A nanobody against a TIGR00156 family protein: mutation notes

The most distinctive feature of this site is a tryptophan in a target loop, with an aspartate on either side of it in the sequence. The target is a TIGR00156 family protein from Enterobacteriaceae, and the chain used here may be one domain of it. More acidic residues lie nearby, along with a tyrosine, a histidine and a lysine, so a binder meets both negative charge and aromatic surface. The binder is a nanobody, a single antibody domain that reaches its target mainly through three loops, CDR1 to CDR3. The structures and the binding effects below are plausible, but all of them were computed and none was measured.

Target sequence: MVSSVEQPGYVQGGFTGPAPTQTSVSQAKKQWDDAWVVLEGNIIRQVGHELYEFRDSSGTVYVDIDNKYWMGQTASPADKVHIEGEVDRDWDGIKIDVKNIRVMK

Starting nanobody: QVQLQESGGGLVQPGGSLRLSCAASGSISSFNTMGWYRQDPGKGRELVALITNGGSTKYAGSVKGRFTISRDNAKNTVYLEMSSLKPEDTAVYYCNARVYYGRLDYKKFWGQGTQVTVSS

Co-folded model of the target and the binder:
């Protein structure tokens, strides 16, 4: 069974099992530490060296995006982005450690 | 850059004690927090205890009163004194350290883990 998985730009071939489902900022904030999340929204400002504020319709969350994951892309606050990464839940708050970002122009 | 080296794990009977140590080395001279997490097979990683460079601490509810965290800032070393150990304390214990580059802008570093087994 081809699941609810749809990955942009990819040709789906032999894998028919489950894949990550897009969630929301509010749902990501409810996940366990290290949970994988997939979000779409906007990066609305840079707040630190590799730390940004990310927004979707459900709220805002800090995202940590190592420079290597930008892969030459740039984003303005008006650009929608697709991000994937892990919840980093710690004693002083939550952020998403982004492992993949794709700017949708 | 930064290496965290745990020691002190092992096999101990219920009610026993262990002391874990974790020394940080590398180019970073201080950490805002150091601490310990643990992970059972097949389960997620959970915070056990952390301590700030100013000495403030936080403990998981399951270990309060039994575990004591401390640190030596001059040696970049964090300690976990574990007493009254129970079988449910069995896990791999991971050292963790955090360094700030600015407000809300920090990176975490992890050790390789040390096994603690509490069994009769």
């Amino acid at each position: 069974m081809v699941s609810s998985v749809e990955q942009p730009g990819y040709v789906q071939g032999g894998f028919t099992g489950p894949a990550p489902t897009q969630t929301s900022v509010s749902q990501a904030k409810k996940q366990w530490d290290d949970a994988w999340v997939v979000l779409e929204g906007n990066i609305i400002r840079q707040v630190g060296h590799e730390l940004y504020e990310f927004r979707d319709s459900s709220g805002t969350v800090y995202v940590d995006i190592d420079n290597k994951y930008w892969m030459g892309q740039t984003a303005s606050p008006a650009d929608k982005v697709h991000i994937e990464g892990e919840v980093d839940r710690d004693w002083d708050g939550i952020k998403i450690d982004v492992k993949n970002i794709r700017v949708m122009k | 850059q930064v290496q965290l080296q745990e020691s002190g794990g092992g096999l101990v009977q219920p009610g026993g004690s262990l002391r874990l140590s974790c020394a940080a080395s590398g180019s970073i001279s201080s950490f805002n927090t150091m601490g310990w997490y643990r992970q059972d097979p097949g389960k997620g990683r959970e915070l056990v205890a952390l301590i700030t460079n100013g000495g403030s601490t936080k403990y998981a509810g399951s270990v309060k009163g039994r575990f004591t965290i401390s640190r030596d800032n001059a040696k970049n070393t964090v300690y976990l004194e574990m007493s009254s150990l129970k079988p449910e304390d069995t896990a791999v214990y991971y050292c963790n350290a955090r360094v700030y580059y600015g407000r809300l802008d920090y990176k975490k570093f992890w050790g390789q883990g040390t096994q603690v087994t509490v069994s009769s």

Residues are numbered sequentially along each chain. The starting nanobody was the first working design, and each mutant was built on the working design of the moment.

The first mutant combined M34V in CDR1, K58I in CDR2, and Y100R and L104F in CDR3. Met34 had no steady target contact, Lys58 packed on target Trp91, Tyr100 hydrogen-bonded to Asp92, and Leu104 packed on Tyr62. Binding to the target under this set was predicted to be impaired, so the starting nanobody stayed in place. The model gave no reliable placement for the new side chains. Phenylalanine may simply have been too bulky for leucine's place, though four changes came together.

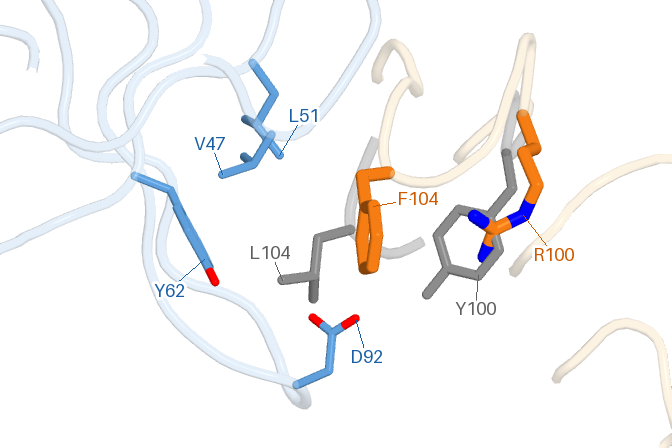
Close-up of L104F and Y100R near target Val47, Leu51, Tyr62 and Asp92, with the old side chains gray, the new ones orange and the target's residues blue. Dashes in these pictures mark polar contacts in a single prediction; the discussion ignores those that don't recur across predictions.

The next mutant carried T33W in CDR1 and L104D, D105L and K108N in CDR3. Thr33 had no steady contact. Leu104 packed on Tyr62, Asp105 packed on His49 and hydrogen-bonded to its backbone, and Lys108 formed salt bridges with Asp88 and Asp90. The binder with these mutations was predicted to underperform the working design, which was kept. Its contacts could not be read with confidence. One likely cost was a charged aspartate replacing the greasy leucine beside Tyr62.

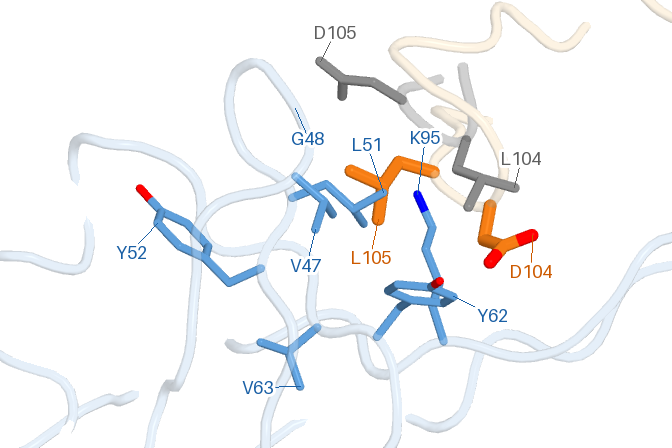
Close-up of D105L and L104D, laid onto the earlier design's pose, near target Val47, Gly48, Leu51, Tyr52, Tyr62, Val63 and Lys95.

Four neighbors in CDR3 then changed together: L104F, D105N, Y106D and K107R. Leu104 and Asp105 had the roles just described. Tyr106 packed on Lys95 and hydrogen-bonded to it through its own backbone, and Lys107 formed a salt bridge with Glu50. Relative to the working design, the set was predicted to weaken the association with the target, and it was dropped. No dependable pose emerged. Y106D removed a large aromatic side chain, which may have contributed.

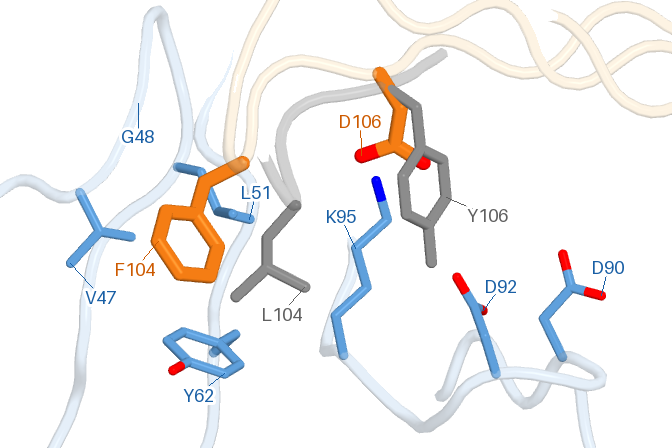
Close-up of L104F and Y106D, laid onto the earlier design's pose, near target Val47, Gly48, Leu51, Tyr62, Asp90, Asp92 and Lys95.

R98K was made alone. Arg98, in CDR3, packed on Asp90 and formed salt bridges with Asp90 and Asp92. Binding to the target under R98K was predicted to be improved, and the mutant became the working design. Lys98 kept both salt bridges but not the packing on Asp90. These contacts do not explain the gain.

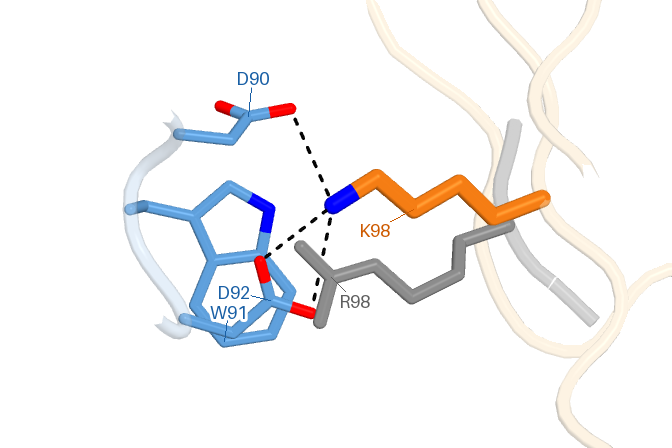
Close-up of R98K near target Asp90, Trp91 and Asp92.

On that background came L50I and K58H in CDR2, with Y100F and R103E in CDR3. Leu50 packed on Trp91, which Lys58 only grazed. Tyr100 packed on and hydrogen-bonded to Asp92, and Arg103 lightly touched Leu51 and Tyr62. The binder with this set was predicted to underperform the working design, which stayed. Ile50 still packed on Trp91, but the other three new residues had no steady contact. Leu104 lost its packing on Gly93 and its backbone hydrogen bond to Lys95, and Tyr106 lost a hydrogen bond to Asp88, while Lys108 gained packing on Asp88. Putting a negative charge at 103, near an acidic surface, may have hurt.

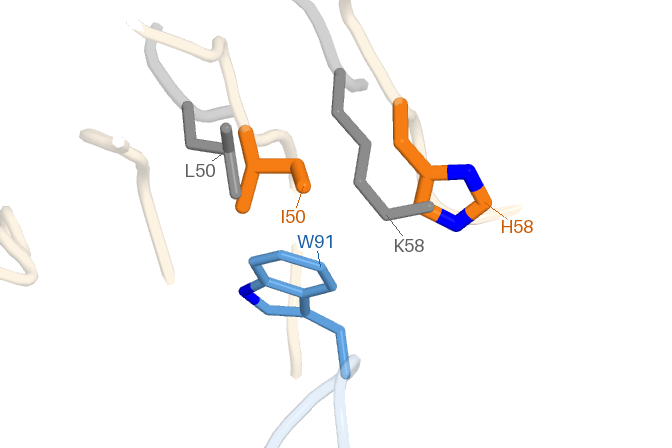
Close-up of L50I and K58H near target Trp91.

S56I in CDR2 was paired with K98R. Ser56 had no steady contact, and Lys98 held its salt bridges with Asp90 and Asp92. Relative to the working design, the pair was predicted to weaken the association with the target, and it was not carried forward. Ile56 also made no steady contact, and Arg98 kept both salt bridges, so the contacts leave the result unexplained.

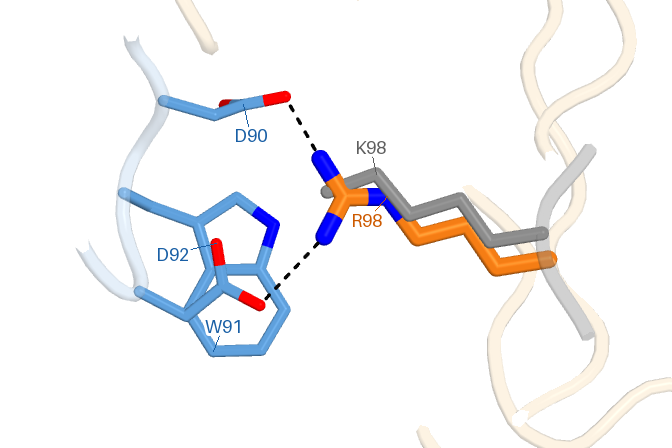
Close-up of K98R near target Asp90, Trp91 and Asp92.

Y100F was then combined with K108L. Tyr100 packed on and hydrogen-bonded to Asp92, and Lys108 bridged Asp88 and Asp90. Binding to the target under this pair was predicted to be severely impaired, and the working design was unchanged. The new side chains could not be placed reliably. Leucine cannot supply the positive charge that had faced two aspartates, a probable part of the loss.

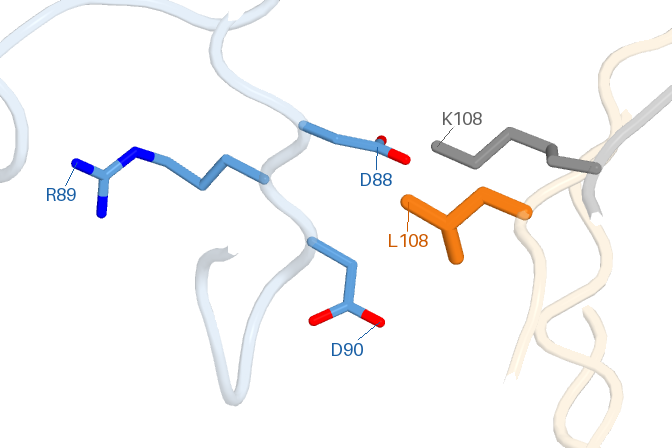
Close-up of K108L near target Asp88, Arg89 and Asp90.

Another mutant joined N32D and T33F in CDR1 to K98R and L104F in CDR3. Asn32 had no steady contact and Thr33 only brushed Trp91. Lys98 held its two salt bridges, while Leu104 packed on Tyr62 and Gly93 and made a backbone hydrogen bond to Lys95. The binder with these mutations was predicted to fall far short of the working design, which remained. With no trustworthy pose, the contacts offer no explanation. The larger ring at 104 is again one suspect among four.

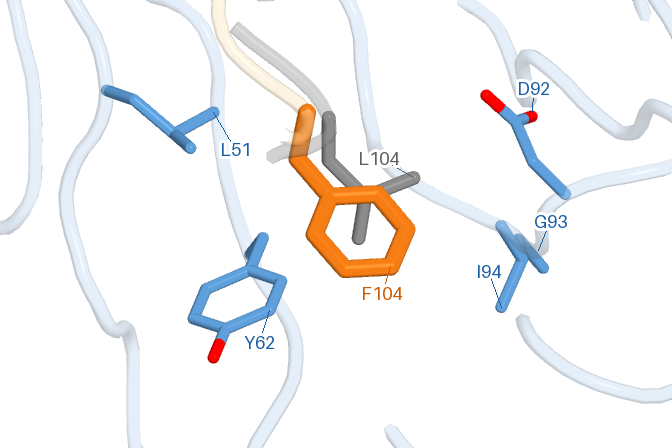
Close-up of L104F near target Leu51, Tyr62, Asp92, Gly93 and Ile94.

T33I, L50F, Y100H and D105M followed. Thr33 grazed Trp91, Leu50 packed on it, and Tyr100 contacted Asp92. Asp105 packed on Gly48, His49 and Leu51 and hydrogen-bonded to the backbone of His49, despite lying close to the like-charged Asp64. Relative to the working design, this set was predicted to weaken the association with the target, and it was set aside. Ile33 now packed on Trp91, Phe50 packed on Asp90 and Trp91, and His100 hydrogen-bonded to Asp90. Met105 kept only Leu51. Elsewhere, Tyr37 shifted from packing on Asp90 to Asp33 and bonded to the backbone of Arg89, and Glu46 packed on target Trp32. Lys98 lost Asp92, and Tyr106 lost its backbone bond to Lys95. Methionine's lack of a carboxylate at 105 probably mattered.

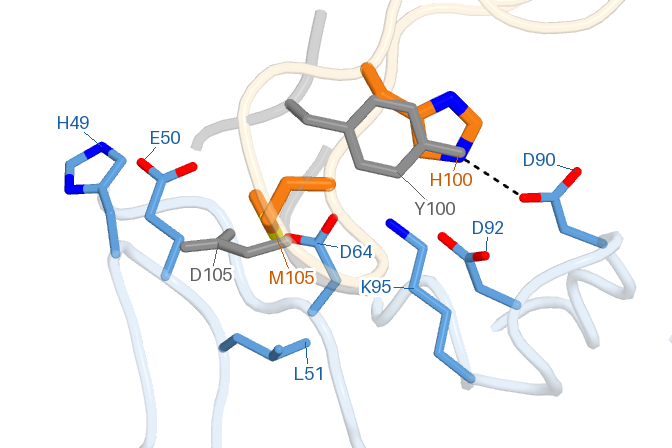
Close-up of D105M and Y100H near target His49, Glu50, Leu51, Asp64, Asp90, Asp92 and Lys95.

L104F returned, this time with K107H. Leu104 packed on Tyr62 and Gly93 and bonded to Lys95 through its backbone, and Lys107 formed salt bridges with Glu50 and Asp66. Binding to the target under the pair was predicted to be severely impaired, so the working design held. Neither new residue could be placed with confidence. Histidine is mostly uncharged at neutral pH, so weaker attraction to the acids is a fair guess.

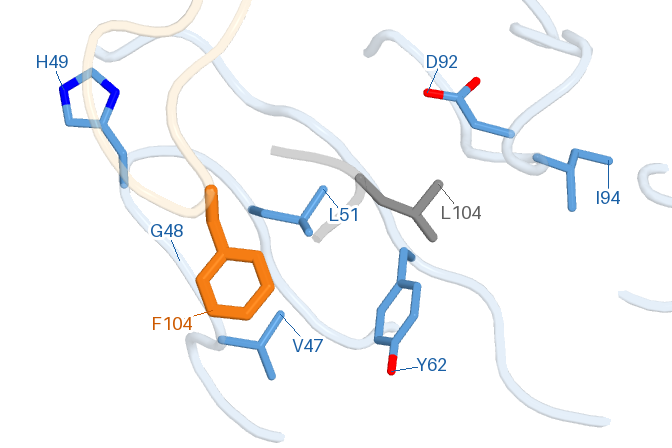
Close-up of L104F, laid onto the earlier design's pose, near target Val47, Gly48, His49, Leu51, Tyr62, Asp92 and Ile94.

I28L in CDR1 was tried with Y101L in CDR3. Ile28 had no steady contact, and Tyr101 packed on His49. The binder with both mutations was predicted to underperform the working design, which was retained. Neither leucine made a steady contact. Tyr37 left Asp90 for Asp33 and the backbone of Arg89, Lys98 lost its salt bridge with Asp92, and Tyr106 gained packing on Asp90. Loss of the aromatic ring beside His49 is the likeliest local cause.

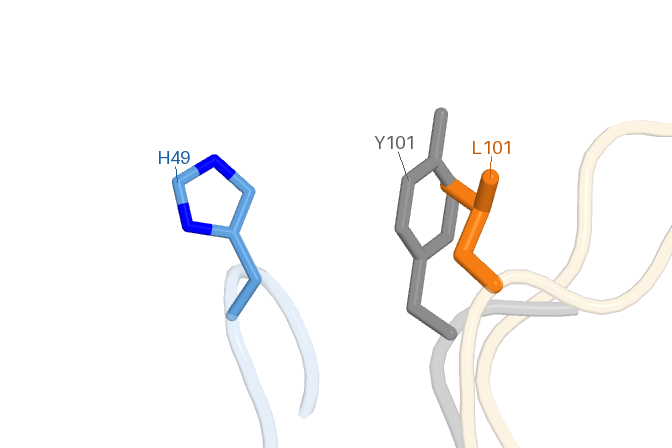
Close-up of Y101L near target His49.

V99I and Y101W were made together in CDR3. Val99 had no steady contact, and Tyr101 packed on His49. Relative to the working design, the pair was predicted to strengthen the association with the target, and it became the new working design. Ile99 still lacked a steady contact, while Trp101 packed on His49. Tryptophan's larger aromatic surface may have helped, but this mutant could not separate the two changes.

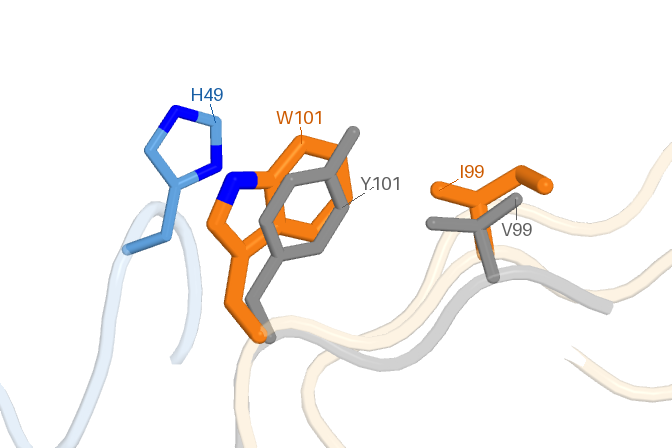
Close-up of Y101W and V99I near target His49.

Y106L and K108N came next. Tyr106 packed on Asp88 and Lys95, hydrogen-bonded to Asp88, and made a backbone hydrogen bond to Lys95. Lys108 bridged Asp88 and Asp90. Binding to the target under this pair was predicted to be severely impaired, and the pair was discarded. The model was unsure of the new pose. Asparagine carries no positive charge to offset the two aspartates, which plausibly contributed.

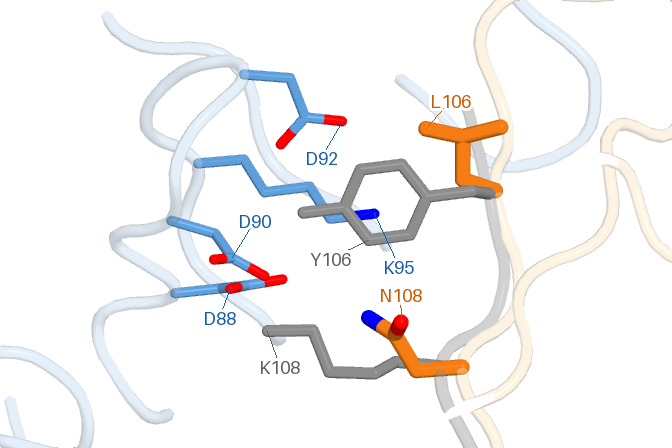
Close-up of Y106L and K108N, laid onto the earlier design's pose, near target Asp88, Asp90, Asp92 and Lys95.

W101Y then reversed one half of the earlier pair while leaving Ile99 in place. Trp101 packed on His49. The binder with W101Y was predicted to underperform the working design, so Trp101 stayed. Tyr101 also packed on His49, so the type of contact does not separate the two. The smaller aromatic surface is a reasonable inference.

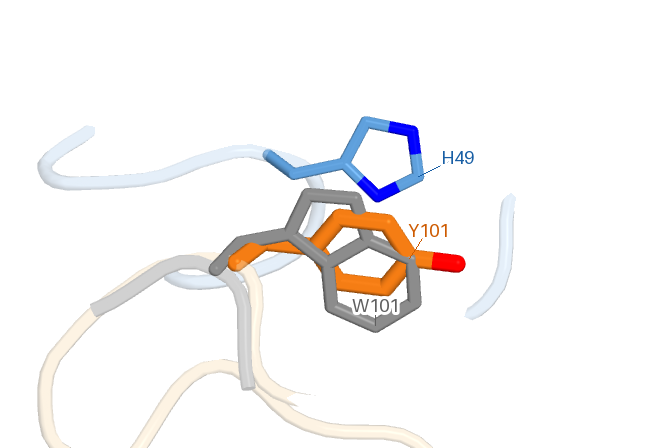
Close-up of W101Y near target His49.

K98R was now tested alone. Lys98 formed salt bridges with Asp90 and Asp92. Relative to the working design, K98R was predicted to weaken the association with the target by a wide margin, and Lys98 was kept. Arg98 held only Asp90, and framework residue Leu47 lost its packing on Trp91. The missing salt bridge with Asp92 probably accounts for some of the drop.

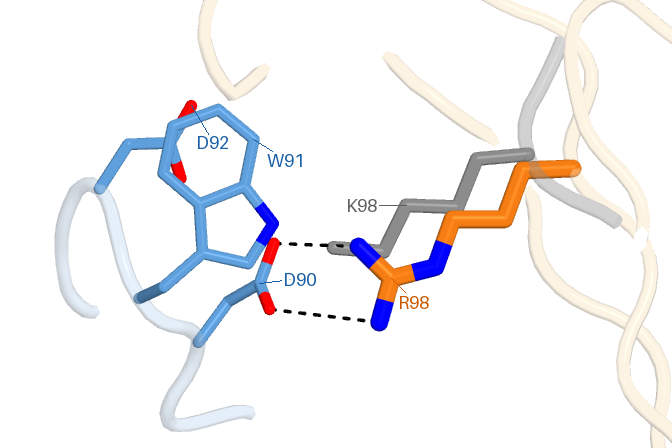
Close-up of K98R near target Asp90, Trp91 and Asp92.

K98R also appeared in a set with K58I, Y100S and K108R. Lys58 grazed Trp91, Lys98 bridged Asp90 and Asp92, Tyr100 hydrogen-bonded to Asp92, and Lys108 bridged Asp88 and Asp90. Binding to the target under the four mutations was predicted to be improved, and they were carried forward as the working design. Ile58 and Ser100 had no steady contact. Arg98 kept both of its salt bridges, and Arg108 reached Asp33 and Asp34 as well as Asp88 and Asp90. That wider charge pairing is a likely contributor, though no single mutation was isolated.

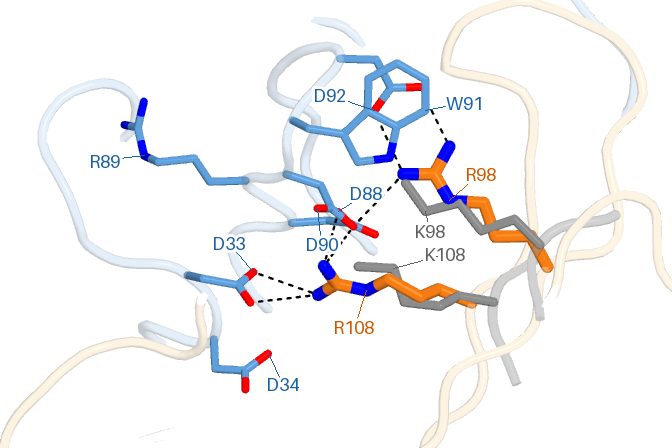
Close-up of K108R and K98R near target Asp33, Asp34, Asp88, Arg89, Asp90, Trp91 and Asp92.

R103I and D105E were paired on this background. Arg103 hydrogen-bonded to the backbone of Asp92. Asp105 packed on Gly48, His49 and Leu51 and bonded to the backbone of His49, still close to Asp64. The binder with both mutations was predicted to fall far short of the working design, which was unchanged. Ile103 only skimmed Leu51. Glu105 kept the bond to His49 but lost packing on it. Trp101 also came off His49, and Tyr106 lost its backbone bond to Lys95, although Arg98 gained packing on Trp91. Isoleucine's side chain cannot hydrogen-bond, a likely part of the cost.

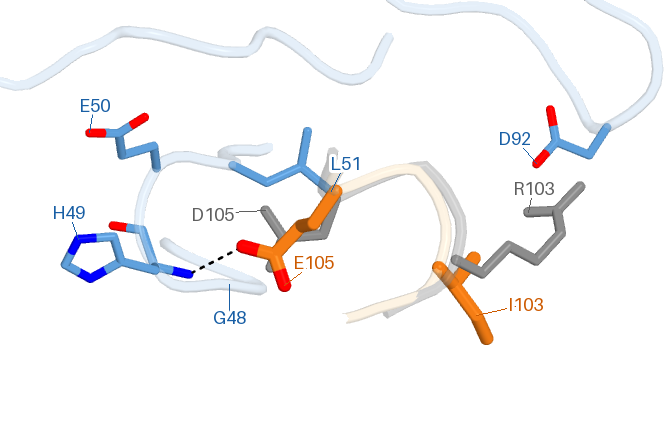
Close-up of D105E and R103I near target Gly48, His49, Glu50, Leu51 and Asp92.

The best design overall was therefore the one with K58I, V99I, Y100S, Y101W and K108R relative to the start, with arginine back at 98. It was predicted to bind far better than the starting nanobody, and its modelled interface is held with moderate confidence.

Final nanobody: QVQLQESGGGLVQPGGSLRLSCAASGSISSFNTMGWYRQDPGKGRELVALITNGGSTIYAGSVKGRFTISRDNAKNTVYLEMSSLKPEDTAVYYCNARISWGRLDYKRFWGQGTQVTVSS

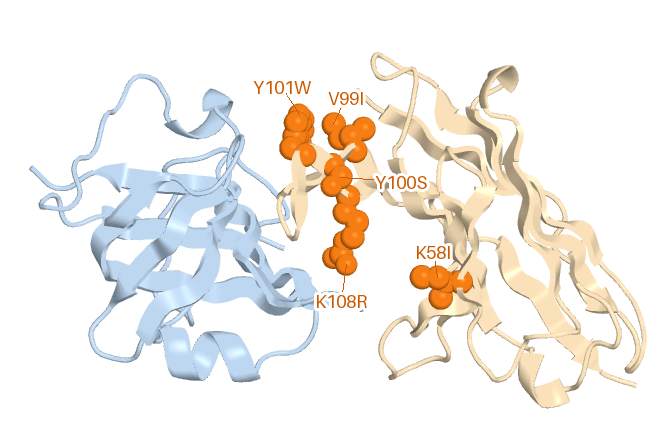
The whole final complex, with the target pale blue, the binder pale orange, and the side chains that differ from the start shown as orange spheres.

The predictions favor a binder that answers this target's acids with positive charge. Position 108 wants a long, charged side chain: arginine was in the best design, while asparagine and leucine appeared only in weaker sets. Lysine is the safe choice at 107, though its replacements were never tested alone. Position 98 needs a positive charge, but the better residue depends on its surroundings: lysine won both single swaps, yet arginine belongs to the best set.

Position 101 wants a large aromatic side chain against His49, and tryptophan over tyrosine is the best-isolated preference here. Leu104, Asp105 and Tyr106 are best left alone. Every replacement tried at these positions fell in a weaker set, including repeated phenylalanine at 104 and the close relatives asparagine and glutamate at 105, though none was tested by itself. Arg103 also looks worth keeping, with the same doubt. Leu47 and Leu50 supply greasy contact to Trp91, and neither isoleucine nor phenylalanine at 50 came with a gain.

The contact from Tyr100 to Asp92 seems expendable, since serine there was part of the best set. What to avoid is losing positive charge opposite the aspartates, adding negative charge near them, and trading away the CDR3 contacts with His49, Tyr62 and Lys95 for extra packing on Trp91.